# Substitutions in a minibinder against an Ammoniphilus DUF3889 protein

How does a small helical protein hold on to a surface that mixes aromatic rings with carboxylates? Rings favor burial, while acids need water or a polar partner. This is the problem posed by our target, a DUF3889 domain-containing protein from Ammoniphilus, whose site spans a helix, strands and loops. Every structure and outcome here is a computed prediction, untested by experiment.

Target sequence: MKNSPRFFPRTFLTCLLLIFVFTQSIYAQEQEPDYAKWGEAAIAEVKKQYPESQETDYEYLGRKRVSQTESQDTFEFRVTTGGQKKLVRAYVSFHPQTNKLVRVRLTEVQP

Starting binder: EEEEEIERRARRILEILRRSGARVGREVRRLLRSYRNGRPRRFSERQRYNILFAYYRLKRRAA

Structure prediction before any mutation:
């Protein structure tokens, strides 16, 4: 004896609709604002190059316009590598009109 | 006018961060120390960014 088509299709469709609505709500709530987008890009690159670091001690240092098509945000992180603490600056370049990421560069700050 | 609204939003968020006890970065920690004195000062663009980013990370952790 097969499952009732009414029960099975309605349950499946209802679950799909709920998942879709829930996914849209999560996406909208977790969609990164422009100001957070560059910070997250910097954190991701720091985690990639300094996997030992916890990246909880950071500072935003400012934004400058490099050209009509490139702006740069600068972040500074205190990281741990090889058991030593270092300062790392992350330069996040992006296109100011499209808000697309161009590159992320990390530089260790000289003592 | 728009600058005043941005300033009020940053102050409100800083208070949320204070009450939450969330771990925050160096600049926000400095701001929280001075904020408790009722300091009537404007935040720089850099300070506002640090406040907003800390709030964004707090919301991600809560989710």
């Amino acid at each position: 004896m097969k499952n009732s088509p009414r029960f099975f299709p309605r349950t499946f469709l209802t679950c799909l609709l709920l998942i879709f609505v829930f996914t849209q709500s999560i996406y909208a709530q977790e969609q990164e604002p422009d100001y957070a987008k560059w910070g997250e890009a910097a954190i991701a690159e720091v985690k990639k190059q300094y996997p030992e670091s916890q990246e909880t001690d950071y500072e935003y240092l400012g934004r400058k316009r490099v050209s009509q098509t490139e702006s740069q945000d600068t972040f500074e992180f205190r990281v741990t590598t090889g058991g030593q603490k270092k300062l790392v600056r992350a330069y996040v370049s992006f296109h100011p009109q499209t808000n697309k990421l161009v590159r992320v560069r990390l530089t260790e700050v000289q003592p | 006018e728009e600058e005043e609204e941005i300033e009020r939003r940053a102050r409100r968020i800083l208070e949320i961060l204070r009450r939450s006890g969330a771990r925050v970065g160096r600049e926000v920690r400095r701001l929280l120390r001075s904020y408790r004195n009722g300091r009537p000062r404007r935040f720089s663009e850099r300070q506002r960014y640090n406040i907003l980013f800390a709030y964004y990370r707090l919301k991600r952790r809560a989710a």

The 63-residue binder lays its third helix across the site, while its second helix meets target Asp57 and Glu59. At each step, a script makes substitutions in the baseline, the best design so far, and the result is compared with that baseline.

## G25P+K59R

What happens with G25P, in the loop before the binder's second helix, and K59R, in its third? The modelled interaction gets stronger, and this becomes the baseline. Gly25 only grazes target Thr56 and Tyr58, whereas Pro25 rests against Tyr58. Proline plausibly adds nonpolar surface and stiffens the loop. Neither lysine nor arginine at 59 holds a contact here, though binder Arg57 gains a salt bridge to target Glu55. The credit cannot be divided.

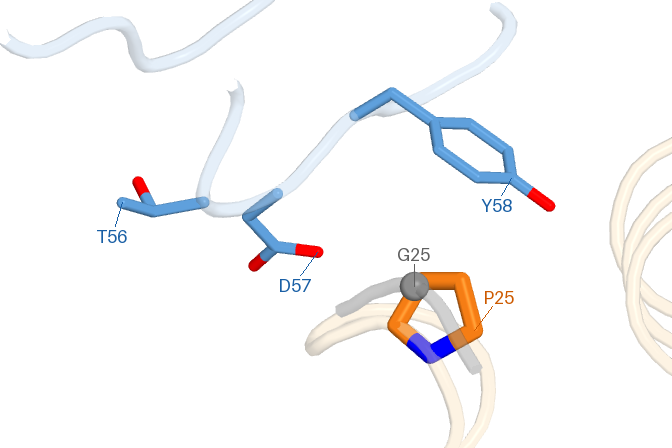
G25P beside target Thr56, Asp57 and Tyr58, with the old side chain gray, the new one orange and target residues blue. In every panel, a dashed line is a polar contact in that particular model; the text follows the consensus of the predictions, so the two can differ.

## R11E+Y56A

What about R11E in the first helix, with Y56A in the third? The pair is predicted to weaken binding, and the binder can no longer be placed reliably. In the baseline, Arg11 is outside the interface, while Tyr56 lies against target Ala36 and Glu40. Losing that ring is the likelier cause.

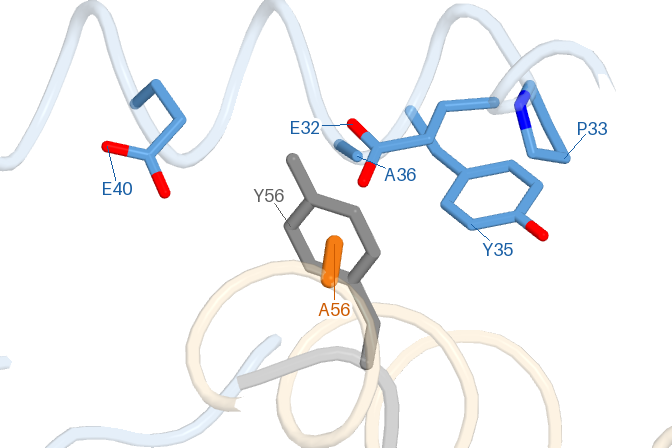
Y56A with target Glu32, Pro33, Tyr35, Ala36 and Glu40.

## R9L+L52A

How do R9L in the first helix and L52A in the third fare? They are predicted to strengthen binding, and both are carried forward. Binder position 9 makes no lasting contact either way. Ala52 still touches target Tyr35, as leucine does, so a methyl group seems sufficient there. Binder Arg57 also gains a salt bridge to target Glu40, but the contacts do not reveal which substitution helps.

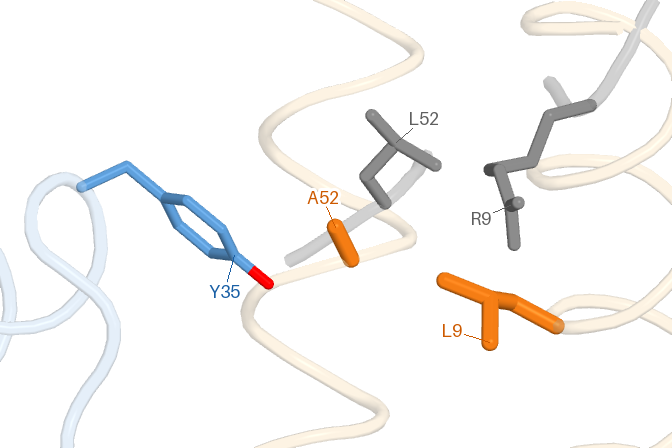
L52A and R9L, shown with target Tyr35.

## E5R+Y49L

What follows from E5R in the first helix and Y49L in the third? The modelled interaction gets much weaker, with no dependable placement for the binder. Glu5 has no target partner in the baseline. Tyr49, however, nestles among target Tyr35, Tyr60 and Phe75 and hydrogen-bonds to the backbone of Tyr35. Leucine is shorter and its side chain cannot hydrogen-bond, making it the main suspect.

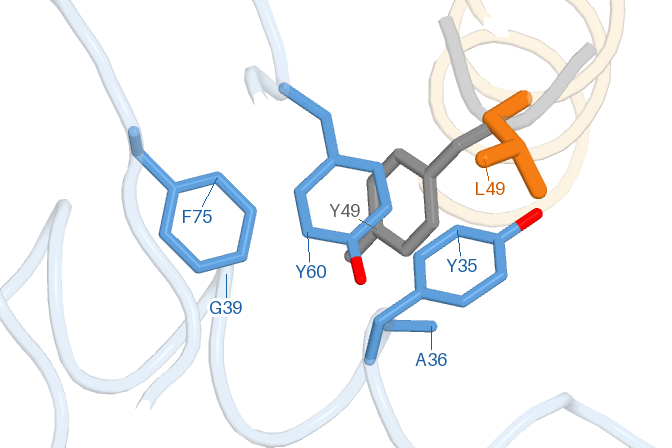
Y49L among target Tyr35, Ala36, Gly39, Tyr60 and Phe75.

## L32V+Y49L

And if Y49L comes with L32V, in the second helix? Predicted binding again falls sharply, and the binder's position is uncertain. Binder Leu32 does not engage the target, so the simplest reading is that both steps suffer from losing Tyr49.

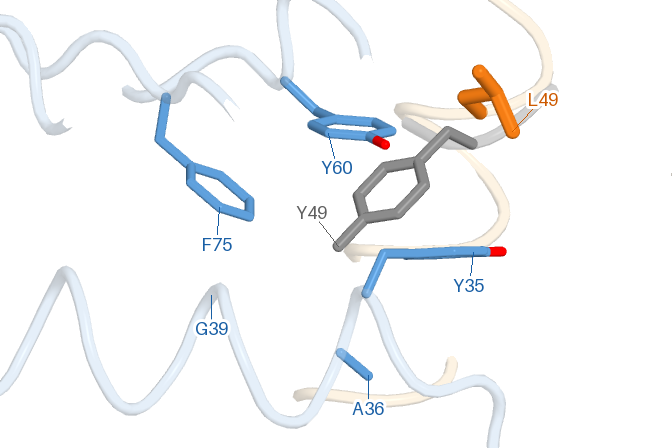
Y49L near target Tyr35, Ala36, Gly39, Tyr60 and Phe75.

## E1S+E27I

What do E1S at the binder's amino terminus and E27I in its second helix do? The modelled interaction gets much stronger, giving a new baseline. Binder Glu27 sits against target Glu59, bringing negative charges together. Ile27 keeps the contact without the charge. Since position 1 stays clear of the target, relief of that repulsion probably explains the gain, though neither substitution is tested alone.

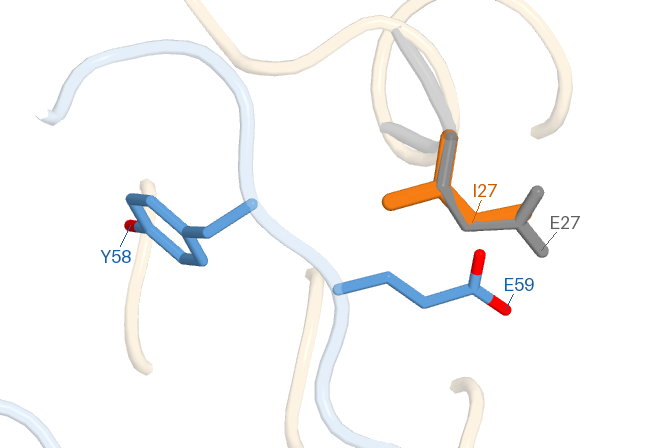
E27I beside target Tyr58 and Glu59.

## R26P+R59Y

How does the binder take R26P in the second helix and R59Y in the third? Together they are predicted to weaken binding greatly. Binder Arg26 forms a salt bridge and a backbone hydrogen bond with target Asp57, and leans on target Arg78 despite their shared charge. Proline, lacking both charge and an amide hydrogen, merely touches Asp57. Binder Arg59 bridges to target Glu30 in this baseline, and tyrosine loses that link. Either loss could matter.

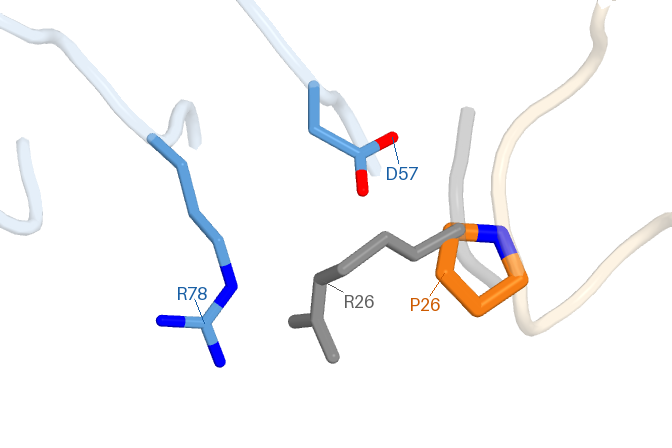
R26P with target Asp57 and Arg78.

## A54V+Y56A

What comes of A54V and Y56A, both in the third helix? The modelled interaction gets much weaker. Val54 presses against target Tyr58, which alanine only brushes. But where Tyr56 covers target Glu32, Pro33, Ala36 and Glu40, Ala56 scarcely reaches Glu32 and Ala36. Binder Phe53 and Arg59 lose contacts too. The missing ring probably hurts, and valine may add to the cost.

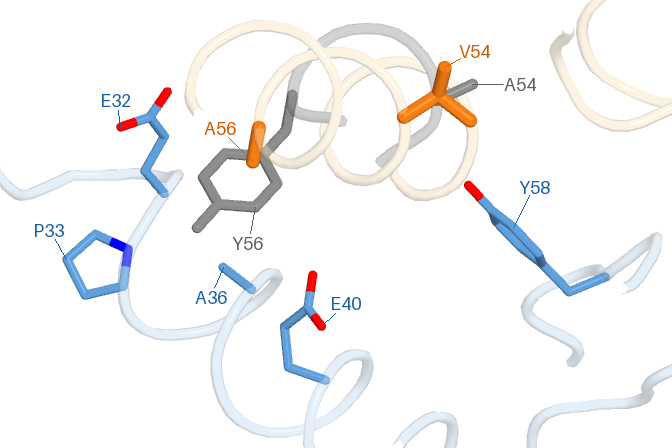
Y56A and A54V with target Glu32, Pro33, Ala36, Glu40 and Tyr58.

## R11E+Y49L

What if R11E accompanies Y49L? A large drop in binding is predicted. Binder position 11 stays out of contact. Leu49 still meets target Tyr35 and Tyr60, but loses Phe75 and the hydrogen bonds that Tyr49 makes to the backbone of Tyr35 and Gly39. Nonpolar contact alone seems insufficient here.

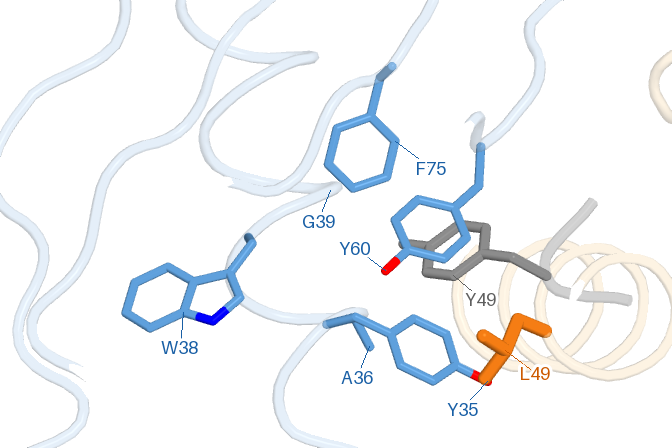
Y49L among target Tyr35, Ala36, Trp38, Gly39, Tyr60 and Phe75.

## Y49L+R57H

Where does Y49L leave us when paired with R57H, two turns along the same helix? The modelled interaction is far weaker than the baseline's. Leu49 again gives up the backbone hydrogen bonds and target Phe75. Binder His57 trades arginine's salt bridge to target Glu40 for a hydrogen bond, and stays against Ile43. This step alone cannot separate their effects.

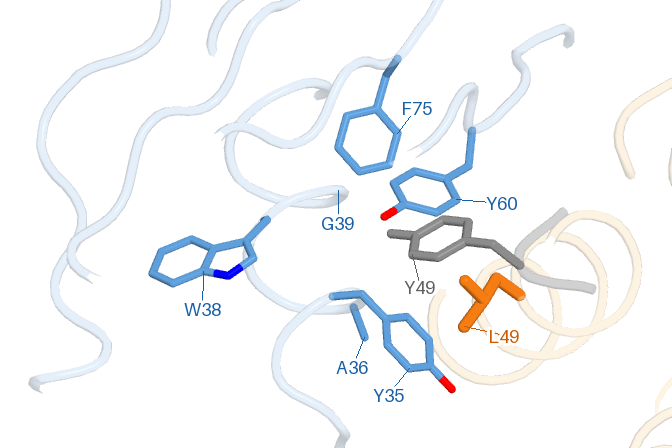
Y49L beside target Tyr35, Ala36, Trp38, Gly39, Tyr60 and Phe75.

## Q47E+R57H

And R57H with Q47E, also in the third helix? Predicted binding is essentially unchanged, so the baseline stays. Binder position 47 has no partner as either residue. His57 hydrogen-bonds to target Glu40 and touches Ile43, while binder Arg60 picks up a salt bridge to target Glu32. Histidine appears an adequate replacement, which points to Leu49 in the previous step.

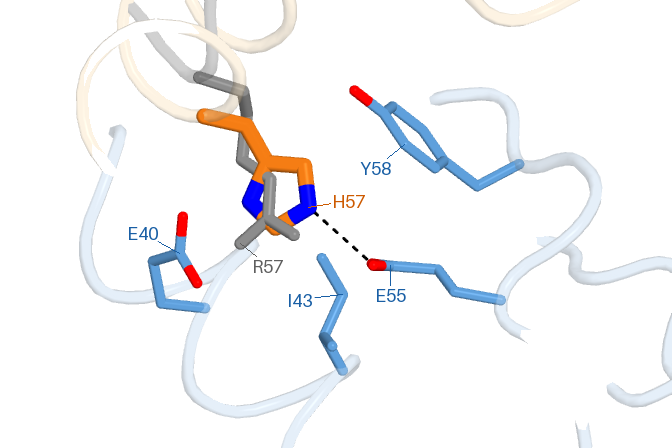
R57H with target Glu40, Ile43, Glu55 and Tyr58.

## P25G+Y56A

What happens when P25G restores the loop's glycine alongside Y56A? The pair is predicted to weaken binding severely, and no trustworthy arrangement of the complex emerges. The substitutions remove the proline resting on target Tyr58 and the tyrosine covering target Glu32, Pro33, Ala36 and Glu40. Both losses may contribute.

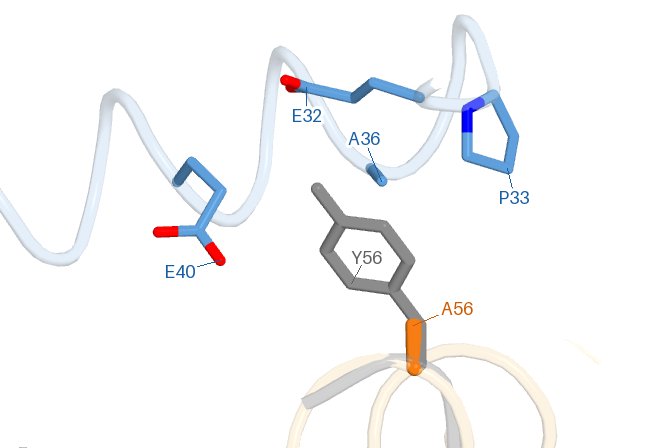
Y56A, overlaid on the baseline's pose, with target Glu32, Pro33, Ala36 and Glu40.

## L32V+R57H

How does L32V combine with R57H? The modelled interaction holds about level, and the baseline is kept. Binder Val32 stays off the interface, and His57 again meets target Glu40 and Ile43. Both substitutions look tolerable, reinforcing the inference that Y49L causes the losses seen when it accompanies either one.

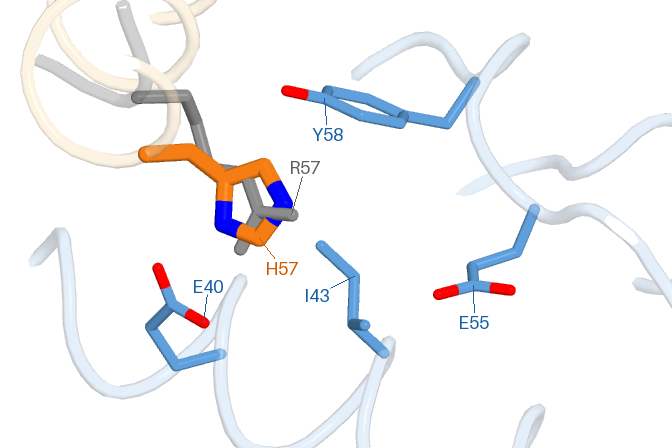
R57H near target Glu40, Ile43, Glu55 and Tyr58.

## R26K+R60E

What about R26K, with R60E near the end of the third helix? There is little change in predicted binding, and neither is adopted. Binder Lys26 keeps the backbone hydrogen bond and close contact with target Asp57, but loses the salt bridge and moves clear of Arg78. Glu60 puts a negative charge near target Glu40, which Arg60 hardly touches, and binder Arg57 loses its bridge to Glu40. These salt bridges seem dispensable, unless leaving Arg78 offsets their loss.

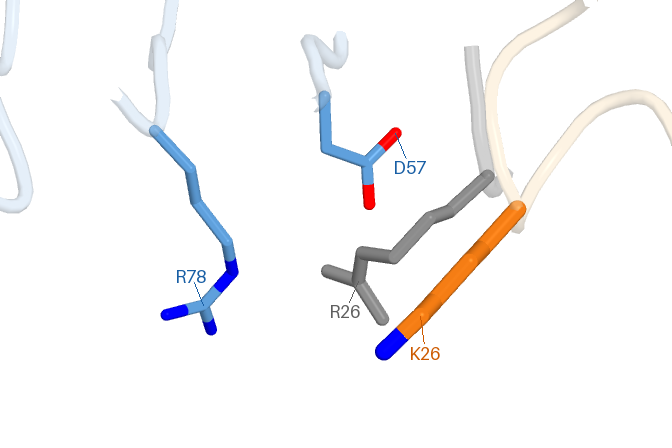
R26K beside target Asp57 and Arg78.

## R46Q+Y49R

What do R46Q and Y49R, early in the third helix, bring? The modelled interaction stays about the same, leaving the baseline in place. Binder Arg46 lies along target Tyr60 and Leu61; Gln46 keeps Leu61 and hydrogen-bonds to the backbone of Tyr60. Arg49 loses tyrosine's backbone bonds and Phe75, and approaches target Arg63, yet lies against Tyr35 and Tyr60 and hydrogen-bonds to the latter. Its length and flat, polar tip may supply what leucine cannot, though Gln46 could be compensating.

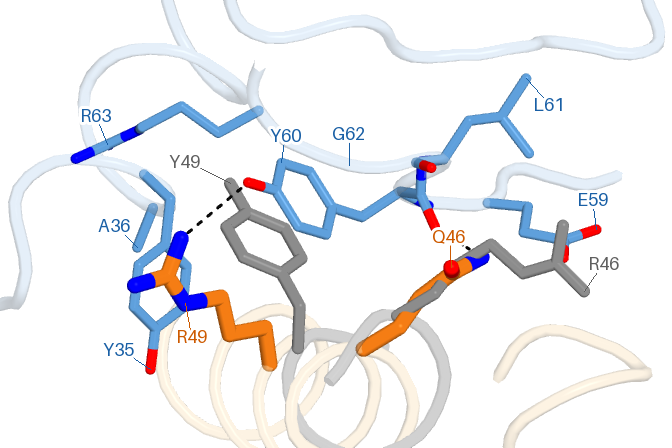
Y49R and R46Q with target Tyr35, Ala36, Glu59, Tyr60, Leu61, Gly62 and Arg63.

## R26H+A54K

How do R26H in the second helix and A54K in the third turn out? Predicted binding is much weaker, and where the binder sits is unclear. Histidine may serve target Asp57 less well than arginine, and lysine may crowd the spot where Ala54 skims target Tyr58. Without a reliable structure, both ideas remain guesses.

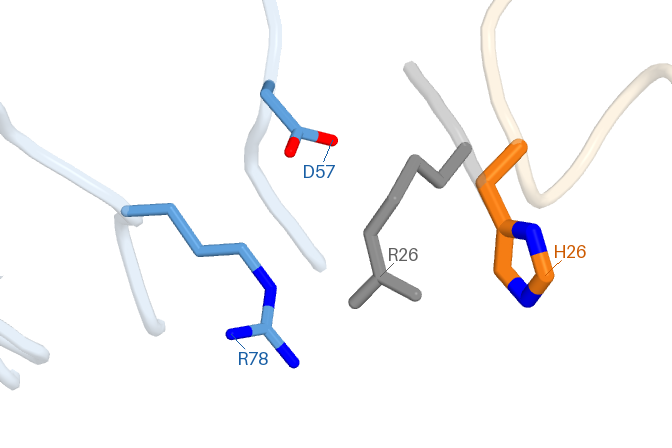
R26H, overlaid on the baseline's pose, with target Asp57 and Arg78.

## Y56A+R57H

What of the neighboring substitutions Y56A and R57H? The modelled interaction gets weaker. Binder Ala56 loses target Glu32 and Pro33 and only brushes Ala36 and Glu40. His57 hydrogen-bonds to Glu40 and touches Ile43 and Tyr58. Because R57H is tolerated in other pairs, the missing tyrosine is the probable cause.

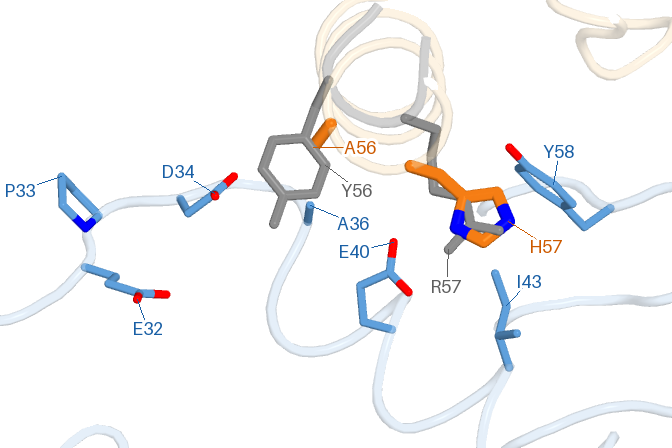
R57H and Y56A with target Glu32, Pro33, Asp34, Ala36, Glu40, Ile43 and Tyr58.

## Y49F+A54V

What results from Y49F and A54V in the third helix? They are predicted to weaken binding markedly, with no convincing placement of the binder. Phe49 keeps the ring but lacks the hydroxyl for bonding to the backbone of target Tyr35 and Gly39. That fits a need for a polar tip, but Val54, beside target Tyr58, also appears in another much weaker design, so the cause stays open.

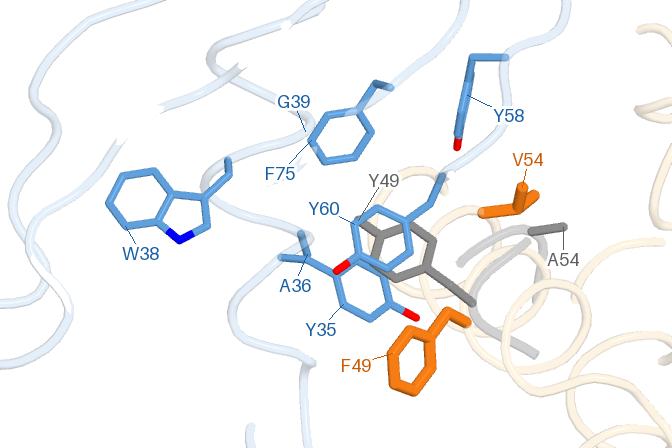
Y49F and A54V with target Tyr35, Ala36, Trp38, Gly39, Tyr58, Tyr60 and Phe75.

## R26H+F53L

And R26H with F53L, in the middle of the third helix? The modelled interaction weakens. Binder His26 keeps the backbone bond to target Asp57 and hydrogen-bonds to Asp57 and Arg78, but forms no salt bridge. Phe53 spreads over target Ala36, Gly39, Glu40, Ile43 and Tyr58, whereas the smaller leucine misses Glu40 and Ile43. Poorer coverage is a plausible cause, though histidine may share responsibility.

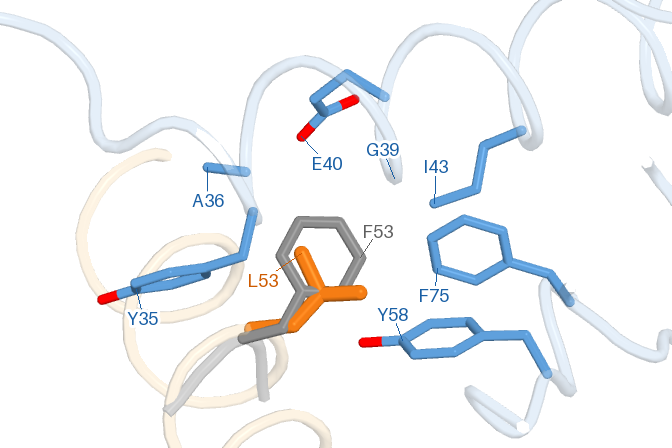
F53L among target Tyr35, Ala36, Gly39, Glu40, Ile43, Tyr58 and Phe75.

## What this target wants from a binder

The best design carries E1S+R9L+G25P+E27I+L52A+K59R. Its interface is modelled with confidence, and it is predicted to bind much more strongly than the start.

Final binder: SEEEEIERLARRILEILRRSGARVPRIVRRLLRSYRNGRPRRFSERQRYNIAFAYYRLRRRAA

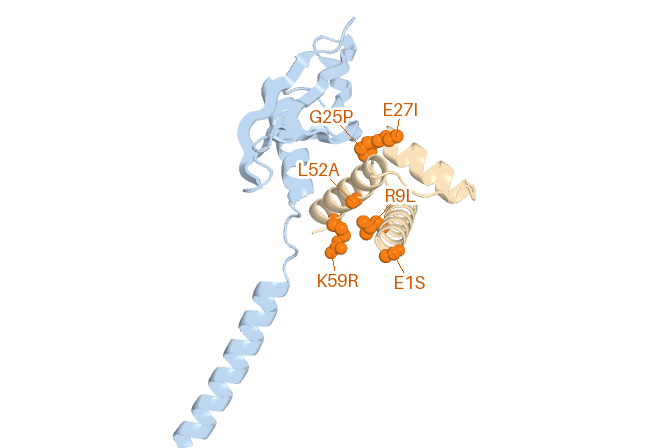
The final complex, with the target pale blue, the binder pale orange and side chains that differ from the start as orange spheres.

The predictions favor a row of large side chains along the binder's third helix. Position 49 wants length and a hydrogen-bonding tip among target Tyr35, Tyr60 and Phe75: tyrosine serves, as does arginine when paired with Gln46. Phe53 and Tyr56 provide broad rings over the target's helix. Nearby, Asn50 hydrogen-bonds to the backbone of target Tyr60, although it is never varied, and alanine suffices at 52.

At the edges, the predictions favor binder Pro25 against target Tyr58, an uncharged residue such as Ile27 beside target Glu59, and arginine or lysine at 26, with its backbone free to bond to target Asp57. Binder position 57 accepts arginine or histidine facing target Glu40, and Arg59 can reach target Glu30.

They argue against leucine at binder position 49, alanine at 56 and an acid at 27. More tentatively, since the accompanying substitutions cloud the evidence, they disfavor phenylalanine at 49, leucine at 53, proline or histidine at 26, and anything larger than alanine at 54.